User: The target is a bacteriocin immunity protein, a type of protein that protects a bacterium from its own antimicrobial toxin.

Target sequence: MVGMAEPNLESLIKDLYNHARHDLSEDLVAALLETAKKLPTTNEQLQAVRLSGLVNRELLLNPKHPAPELLNLARFIKREEAKYRGTATSALMYEELFKML

Starting minibinder: DAIDTLKKIAKKFKKAGDEKAVEFAERLIEIFKENDDIHEEVIEILAENIEDLADNGDLEIAHKYLQYILAGLQ

Modelled complex:
Amino acid sequence: MVGMAEPNLESLIKDLYNHARHDLSEDLVAALLETAKKLPTTNEQLQAVRLSGLVNRELLLNPKHPAPELLNLARFIKREEAKYRGTATSALMYEELFKML
Amino acid sequence: DAIDTLKKIAKKFKKAGDEKAVEFAERLIEIFKENDDIHEEVIEILAENIEDLADNGDLEIAHKYLQYILAGLQ
Repeated sequence: MVGMAEPNLESLIKDLYNHARHDLSEDLVAALLETAKKLPTTNEQLQAVRLSGLVNRELLLNPKHPAPELLNLARFIKREEAKYRGTATSALMYEELFKML
Repeated sequence: DAIDTLKKIAKKFKKAGDEKAVEFAERLIEIFKENDDIHEEVIEILAENIEDLADNGDLEIAHKYLQYILAGLQ
């Protein structure tokens, strides 16, 4: 029975951390913890977009069996990116990809 | 419908004259068809990311992201 009307970033990152952290790269785990610390005092949408690069990298690391919680977070990020009309999203995704290279 | 999305993206690259990105898009379509065990939602998210970059920004960024995805899946 799913009564959740609107998941928020805090719940999504907690679910991912609590249920799947052992299957995630260390960089993503660290980013989830840092995001959780910042959320009470920062913009949720910007924090979601900042996770985009690491979440997408994680999907590429395990494209056949991604954790359901990772997919949930990825879908939330896509919805938040759409609200920015893509401009901020493109720059942030590009910056995160460069950090990984 | 991620494969349809990638076909639209390939047409955009072809219209722009970026034949290398057309090849990359077609290769990614082939990978998705040949690897039926890649999770469908992963395929959809990756294709949407490329489309968002191509529609919102500049095809050069979309080209680089497409190349990045191929490197990760090959």

What is the site like?

Expert: It is a mostly helical surface with a leucine patch, a proline-bearing loop, and basic and aromatic side chains. The binder meets it with helices 3 and 4 and the loop before helix 3. All structures and binding changes here are computed, not measured. Swapped residues are the binder's, and each variant is compared with the reference, the best design so far.

User: Leu53, in helix 3, has no steady target contact. How does L53S affect recognition?

Expert: Predicted recognition suffers. Ser53 has no steady contact either, so the interface offers little explanation. Serine may support the helix less well.

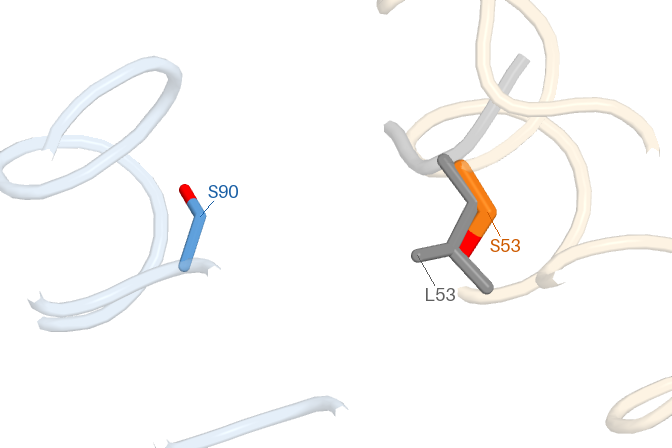
L53S near target Ser90, with the old side chain gray, the new one orange and the target blue. The close-ups each come from a single predicted structure, whose polar contacts are dashed; some don't hold up in repeat predictions, and the text doesn't count them.

User: What happens to binding with D37N, V42D, E48L and Y68F? Asp37 forms a salt bridge with target Lys64, and Val42 rests against target Leu59, Pro63 and Pro66. Glu48 grazes target Lys78, and Tyr68 meets target Leu60.

Expert: It is predicted to fall sharply, and the binder cannot be placed reliably. Putting a charge in Val42's nonpolar surroundings is a plausible cause, but the four swaps come together.

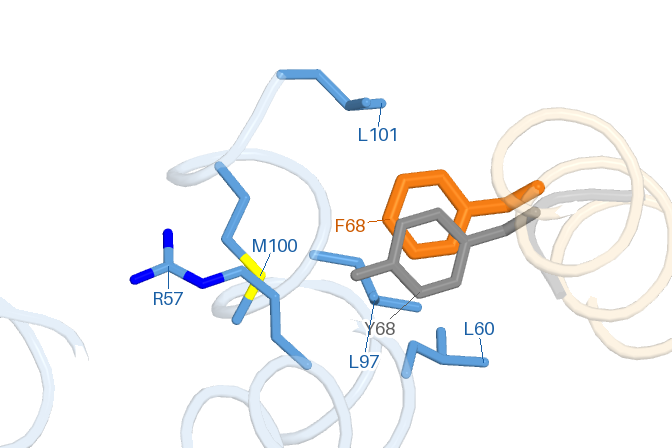
Y68F, with the variant overlaid on the earlier pose, near target Arg57, Leu60, Leu97, Met100 and Leu101.

User: Gly72, in helix 4, only brushes target Leu60. What would you expect G72K to do to binding?

Expert: I would expect it to strengthen binding, and this becomes the reference. Lys72 lies against target Leu60, probably using its hydrocarbon stem to cover surface that glycine cannot. Binder Leu53 also gains contact with target Leu97.

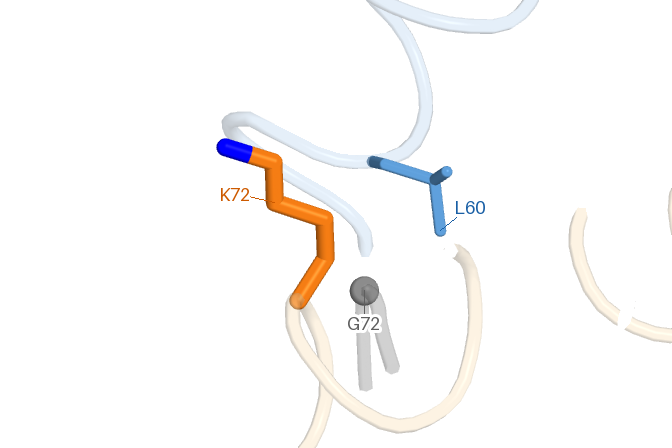
G72K beside target Leu60.

User: Loop residue Gly57 just reaches target Tyr94. Is G57A worse at binding than the reference?

Expert: No, they are predicted to be comparable, so Gly57 stays. Alanine rests on target Tyr94, but one methyl group apparently adds little.

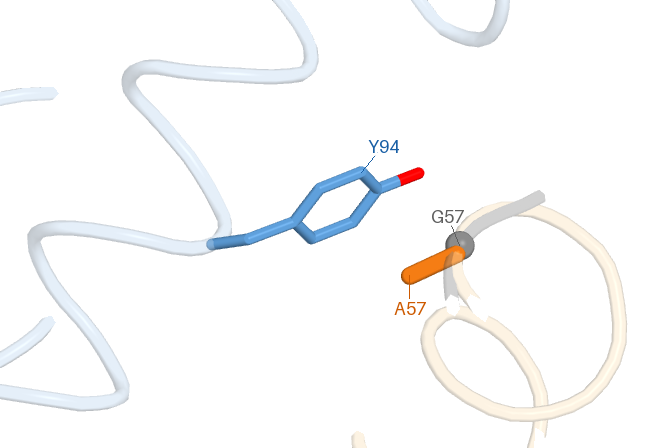
G57A beside target Tyr94.

User: Ile61, in helix 4, has no steady contact in the reference. How does I61W affect recognition?

Expert: Modelled recognition looks essentially the same, and Ile61 stays. Tryptophan reaches target Glu95 and Phe98, while binder Leu53 loses target Leu97, possibly offsetting the gain.

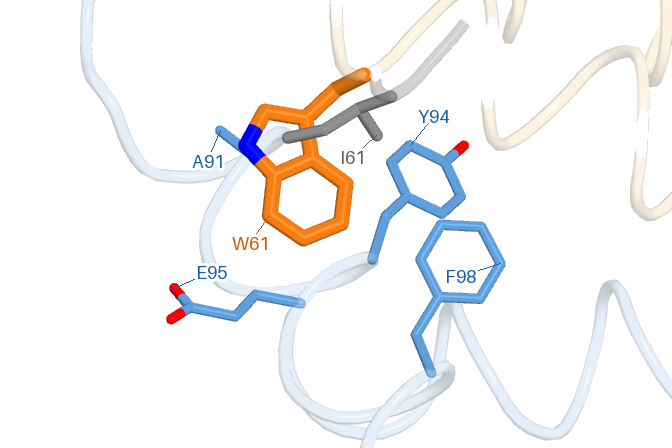
I61W near target Ala91, Tyr94, Glu95 and Phe98.

User: Lys72 lies against target Leu60. What happens to binding with K72M?

Expert: It is predicted to go up, making this the reference. Met72 covers both Leu60 and Leu61 of the target, and a flexible, uncharged chain probably suits those leucines better. Binder Glu44 and Ile45 also pick up target Arg75.

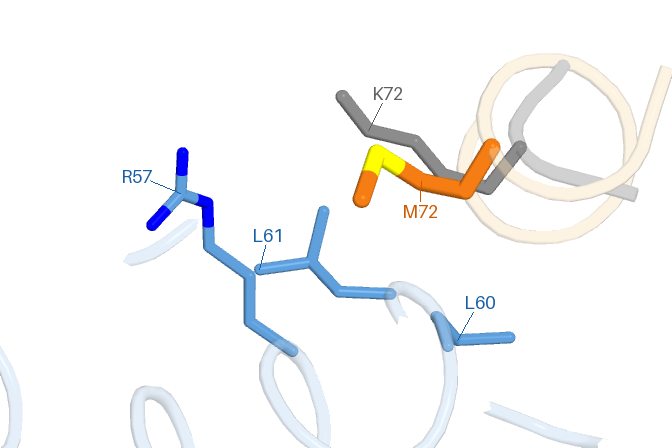
K72M near target Arg57, Leu60 and Leu61.

User: What would you expect from I38V, H39Y, E44Q and L73W? In the loop, Ile38 touches target Pro63, while His39 hydrogen-bonds to that proline, backbone to backbone, and touches target Pro66 and Leu71. Glu44 pairs with target Arg75, and Leu73 covers target Leu60 and Pro63.

Expert: Much weaker predicted binding. Tyr39 keeps the old contacts and Trp73 adds a hydrogen bond to target Leu60's backbone, but Val38 hardly reaches the target. Salt bridges from binder positions 44 and 48 to target Arg75 disappear. These losses or tryptophan's bulk may contribute, though no swap is isolated.

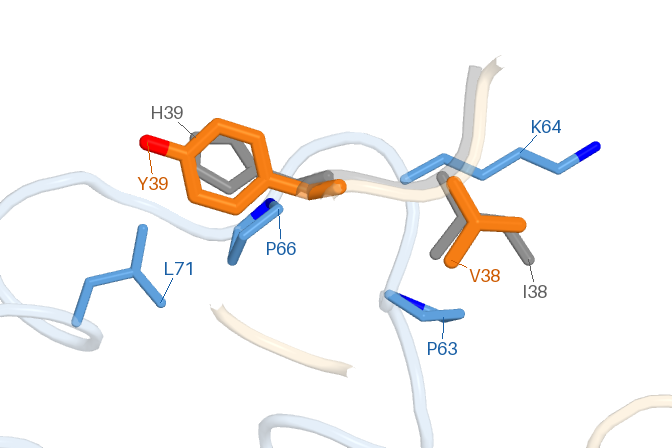
H39Y and I38V near target Pro63, Lys64, Pro66 and Leu71.

User: Is a variant with E41F, L46H, E48I and Y65N worse than the reference? Glu41, Leu46 and Tyr65 touch target Leu71, Leu60 and Leu101 respectively, and Glu48 pairs with target Arg75.

Expert: Yes, far worse in the prediction. Phe41 spreads over target Leu59, Leu71, Ala74 and Arg75, and His46 hydrogen-bonds to target Asn56's backbone. However, Ile48 and Asn65 make only glancing contact, salt bridges to target Arg75 vanish, and binder Val42 and Ile45 lose target Pro66 and Leu59 respectively. The new contacts may come at the expense of the overall fit.

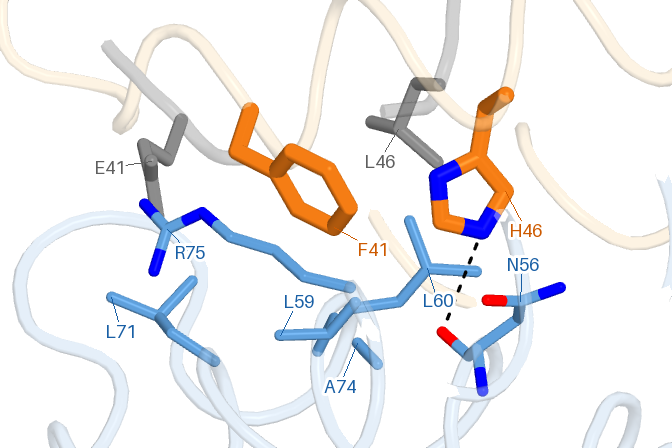
E41F and L46H near target Asn56, Leu59, Leu60, Leu71, Ala74 and Arg75.

User: Tyr68, in helix 4, sits against target Leu60 and Leu101. How does Y68F alone affect recognition?

Expert: Computed recognition suffers. Phe68 keeps both contacts and adds target Arg57 and Leu97, but binder Glu48 loses its salt bridge to target Arg75. The local contacts do not explain the preference for tyrosine.

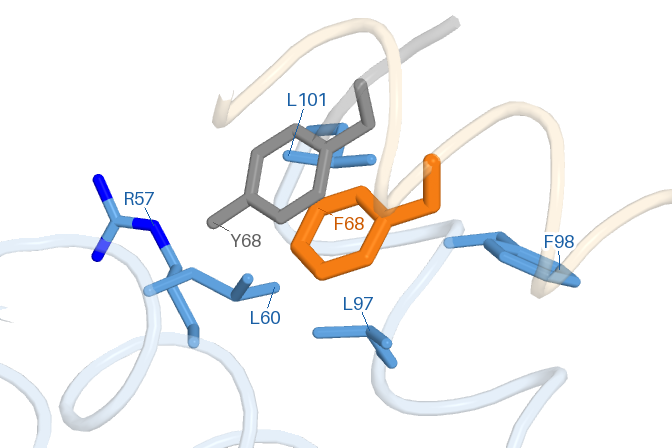
Y68F near target Arg57, Leu60, Leu97, Phe98 and Leu101.

User: Ile61 now grazes target Phe98. What happens to binding with I61D?

Expert: It is predicted to stay put, and the reference is unchanged. Aspartate also only grazes target Phe98, suggesting a position peripheral enough to tolerate charge.

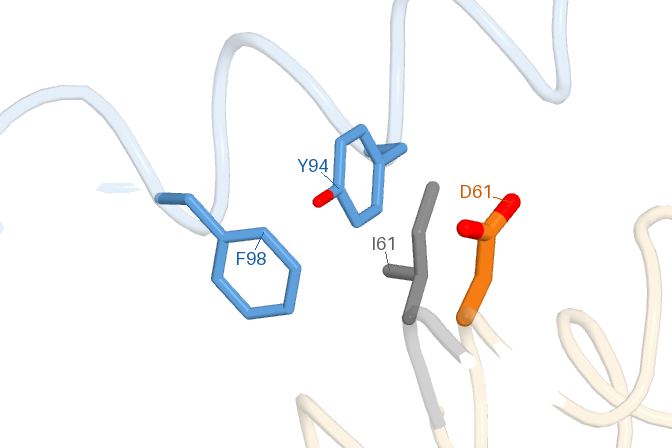
I61D near target Tyr94 and Phe98.

User: Leu53 now rests on target Tyr94. What would you expect L53N to do to binding?

Expert: I would expect it to weaken binding. Asn53 only skims target Ser90 and Tyr94. Together with the serine variant, this suggests that leucine's nonpolar bulk supports the interface, the binder's fold, or both.

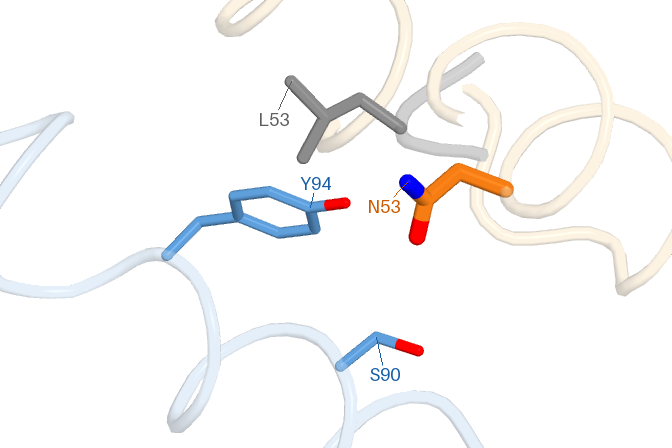
L53N near target Ser90 and Tyr94.

User: Met72 spans target Leu60 and Leu61. Is M72V worse at binding than the reference?

Expert: Yes, it is predicted to be worse. Valine keeps target Leu60 but loses Leu61, so reach seems to matter as well as nonpolar character. Its branched shape also suits helices less well.

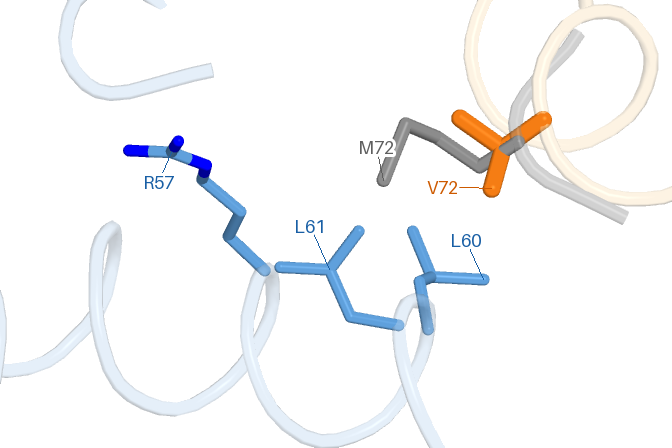
M72V near target Arg57, Leu60 and Leu61.

User: How do H39N, L46N, N49S and I69V together affect recognition? His39 contacts target Pro63, Pro66 and Leu71. Leu46 and Ile69 touch target Leu60, and Asn49 hydrogen-bonds to target Asn56 and Lys78.

Expert: Predicted recognition improves, and all four swaps enter the reference. Asn39 keeps the backbone bond to target Pro63 but loses target Leu71. Asn46 hydrogen-bonds to target Asn56's backbone and, like Val69, still touches target Leu60. Ser49 retains both hydrogen bonds and adds contact with target Tyr94, while binder Tyr65 now bonds to target Asn56.

A better polar network around target Asn56 may be the reason, but no single swap can be credited. His46 makes the same backbone bond in a much poorer variant.

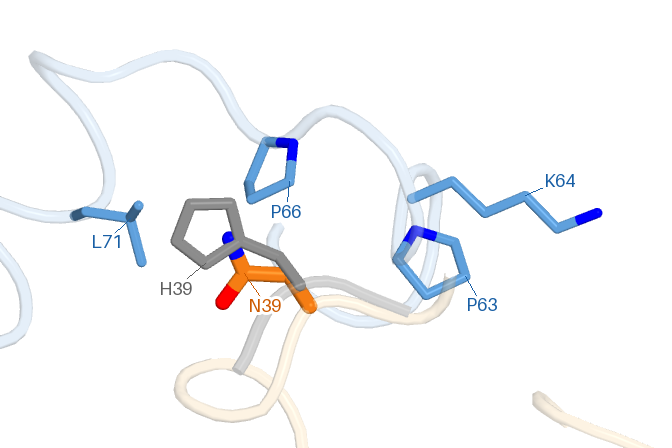
H39N near target Pro63, Lys64, Pro66 and Leu71.

User: What happens to binding with D52N, N56D, I61D and Y65M? Asp52 pairs with target Lys78 and Arg85, close to the like-charged target Glu81. Binder Asn56 hydrogen-bonds to target Ser90, Ile61 touches target Phe98, and Tyr65 meets target Asn56 and Leu97.

Expert: Predicted binding stays put, so the reference stands. Asn52 hydrogen-bonds to target Arg85, Asp56 and Asp61 keep their predecessors' partners, and Met65 shifts to target Tyr94 and Phe98. Relief of charge repulsion may balance the lost salt bridges.

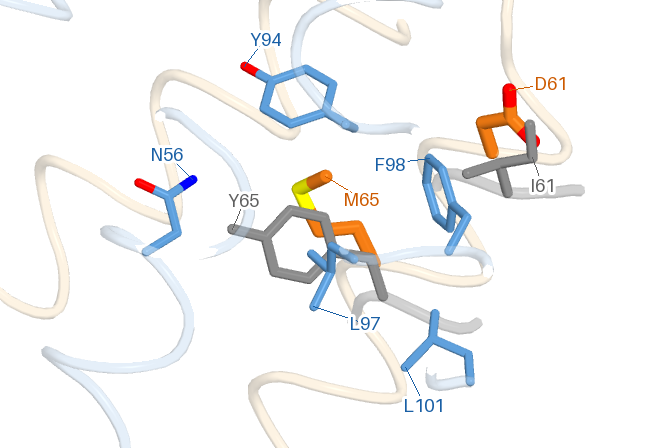
Y65M and I61D near target Asn56, Tyr94, Leu97, Phe98 and Leu101.

User: Glu41, in helix 3, touches target Leu71 and pairs with target Arg75. What would you expect E41W to do to binding, if anything?

Expert: Essentially nothing, by the prediction, so Glu41 stays. Tryptophan lies against target Arg75, perhaps compensating for the salt bridge.

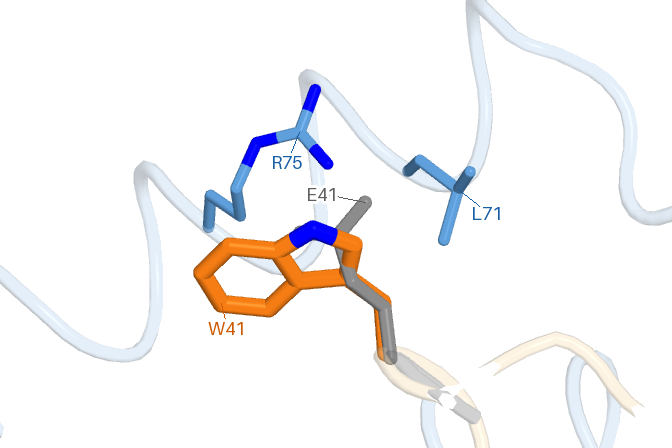
E41W near target Leu71 and Arg75.

User: Leu73, at the end of helix 4, covers target Leu60 and Pro63. Is L73M worse than the reference?

Expert: No, their computed binding is comparable, and Leu73 stays. Methionine keeps only target Pro63. Other binder residues still cover target Leu60, which may soften the loss.

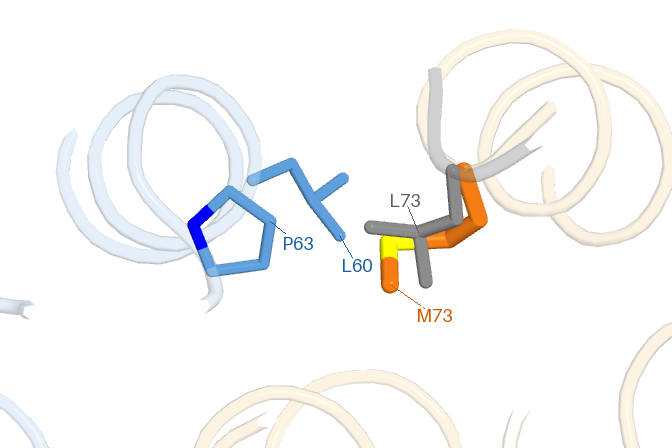
L73M near target Leu60 and Pro63.

User: Which design comes out best?

Expert: The one carrying H39N, L46N, N49S, I69V and G72M. It is predicted to bind far better than the start, with a confidently modelled interface.

Final sequence: DAIDTLKKIAKKFKKAGDEKAVEFAERLIEIFKENDDINEEVIEINAESIEDLADNGDLEIAHKYLQYVLAMLQ

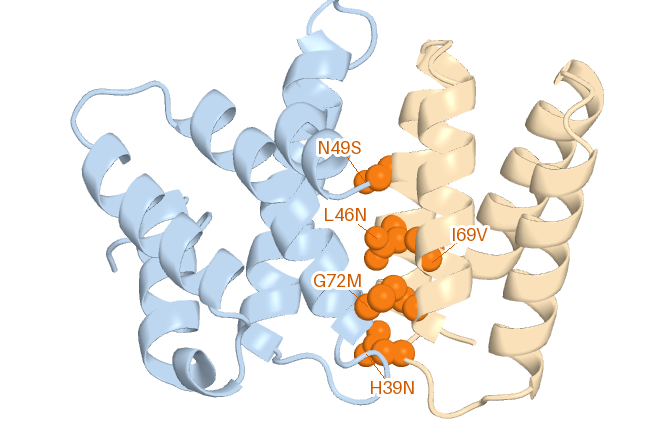
The final complex, with the target pale blue, the binder pale orange and side chains that differ from the start as orange spheres.

User: What does this target want from a binder?

Expert: The predictions favor nonpolar cover over target Leu59, Leu60, Leu61 and Pro63, supplied by binder Val42, Ile45, Tyr68, Val69, Met72 and Leu73. Single swaps give the clearest preferences: a long, flexible, nonpolar chain at 72, leucine at 53 and tyrosine at 68.

Around that patch, the favored design has a backbone bond from binder position 39 to target Pro63, and small polar residues at 46 and 49 facing target Asn56. Binder acids at 37, 41 and 52 meet target lysines and arginines, though the last two appear replaceable. Binder position 61 tolerates very different side chains.

In the binder, the predictions argue against polar residues at 53, a short chain at 72, phenylalanine at 68 and, less certainly, charge at 42. Extra aromatic bulk at 41 or 61 brings no predicted gain.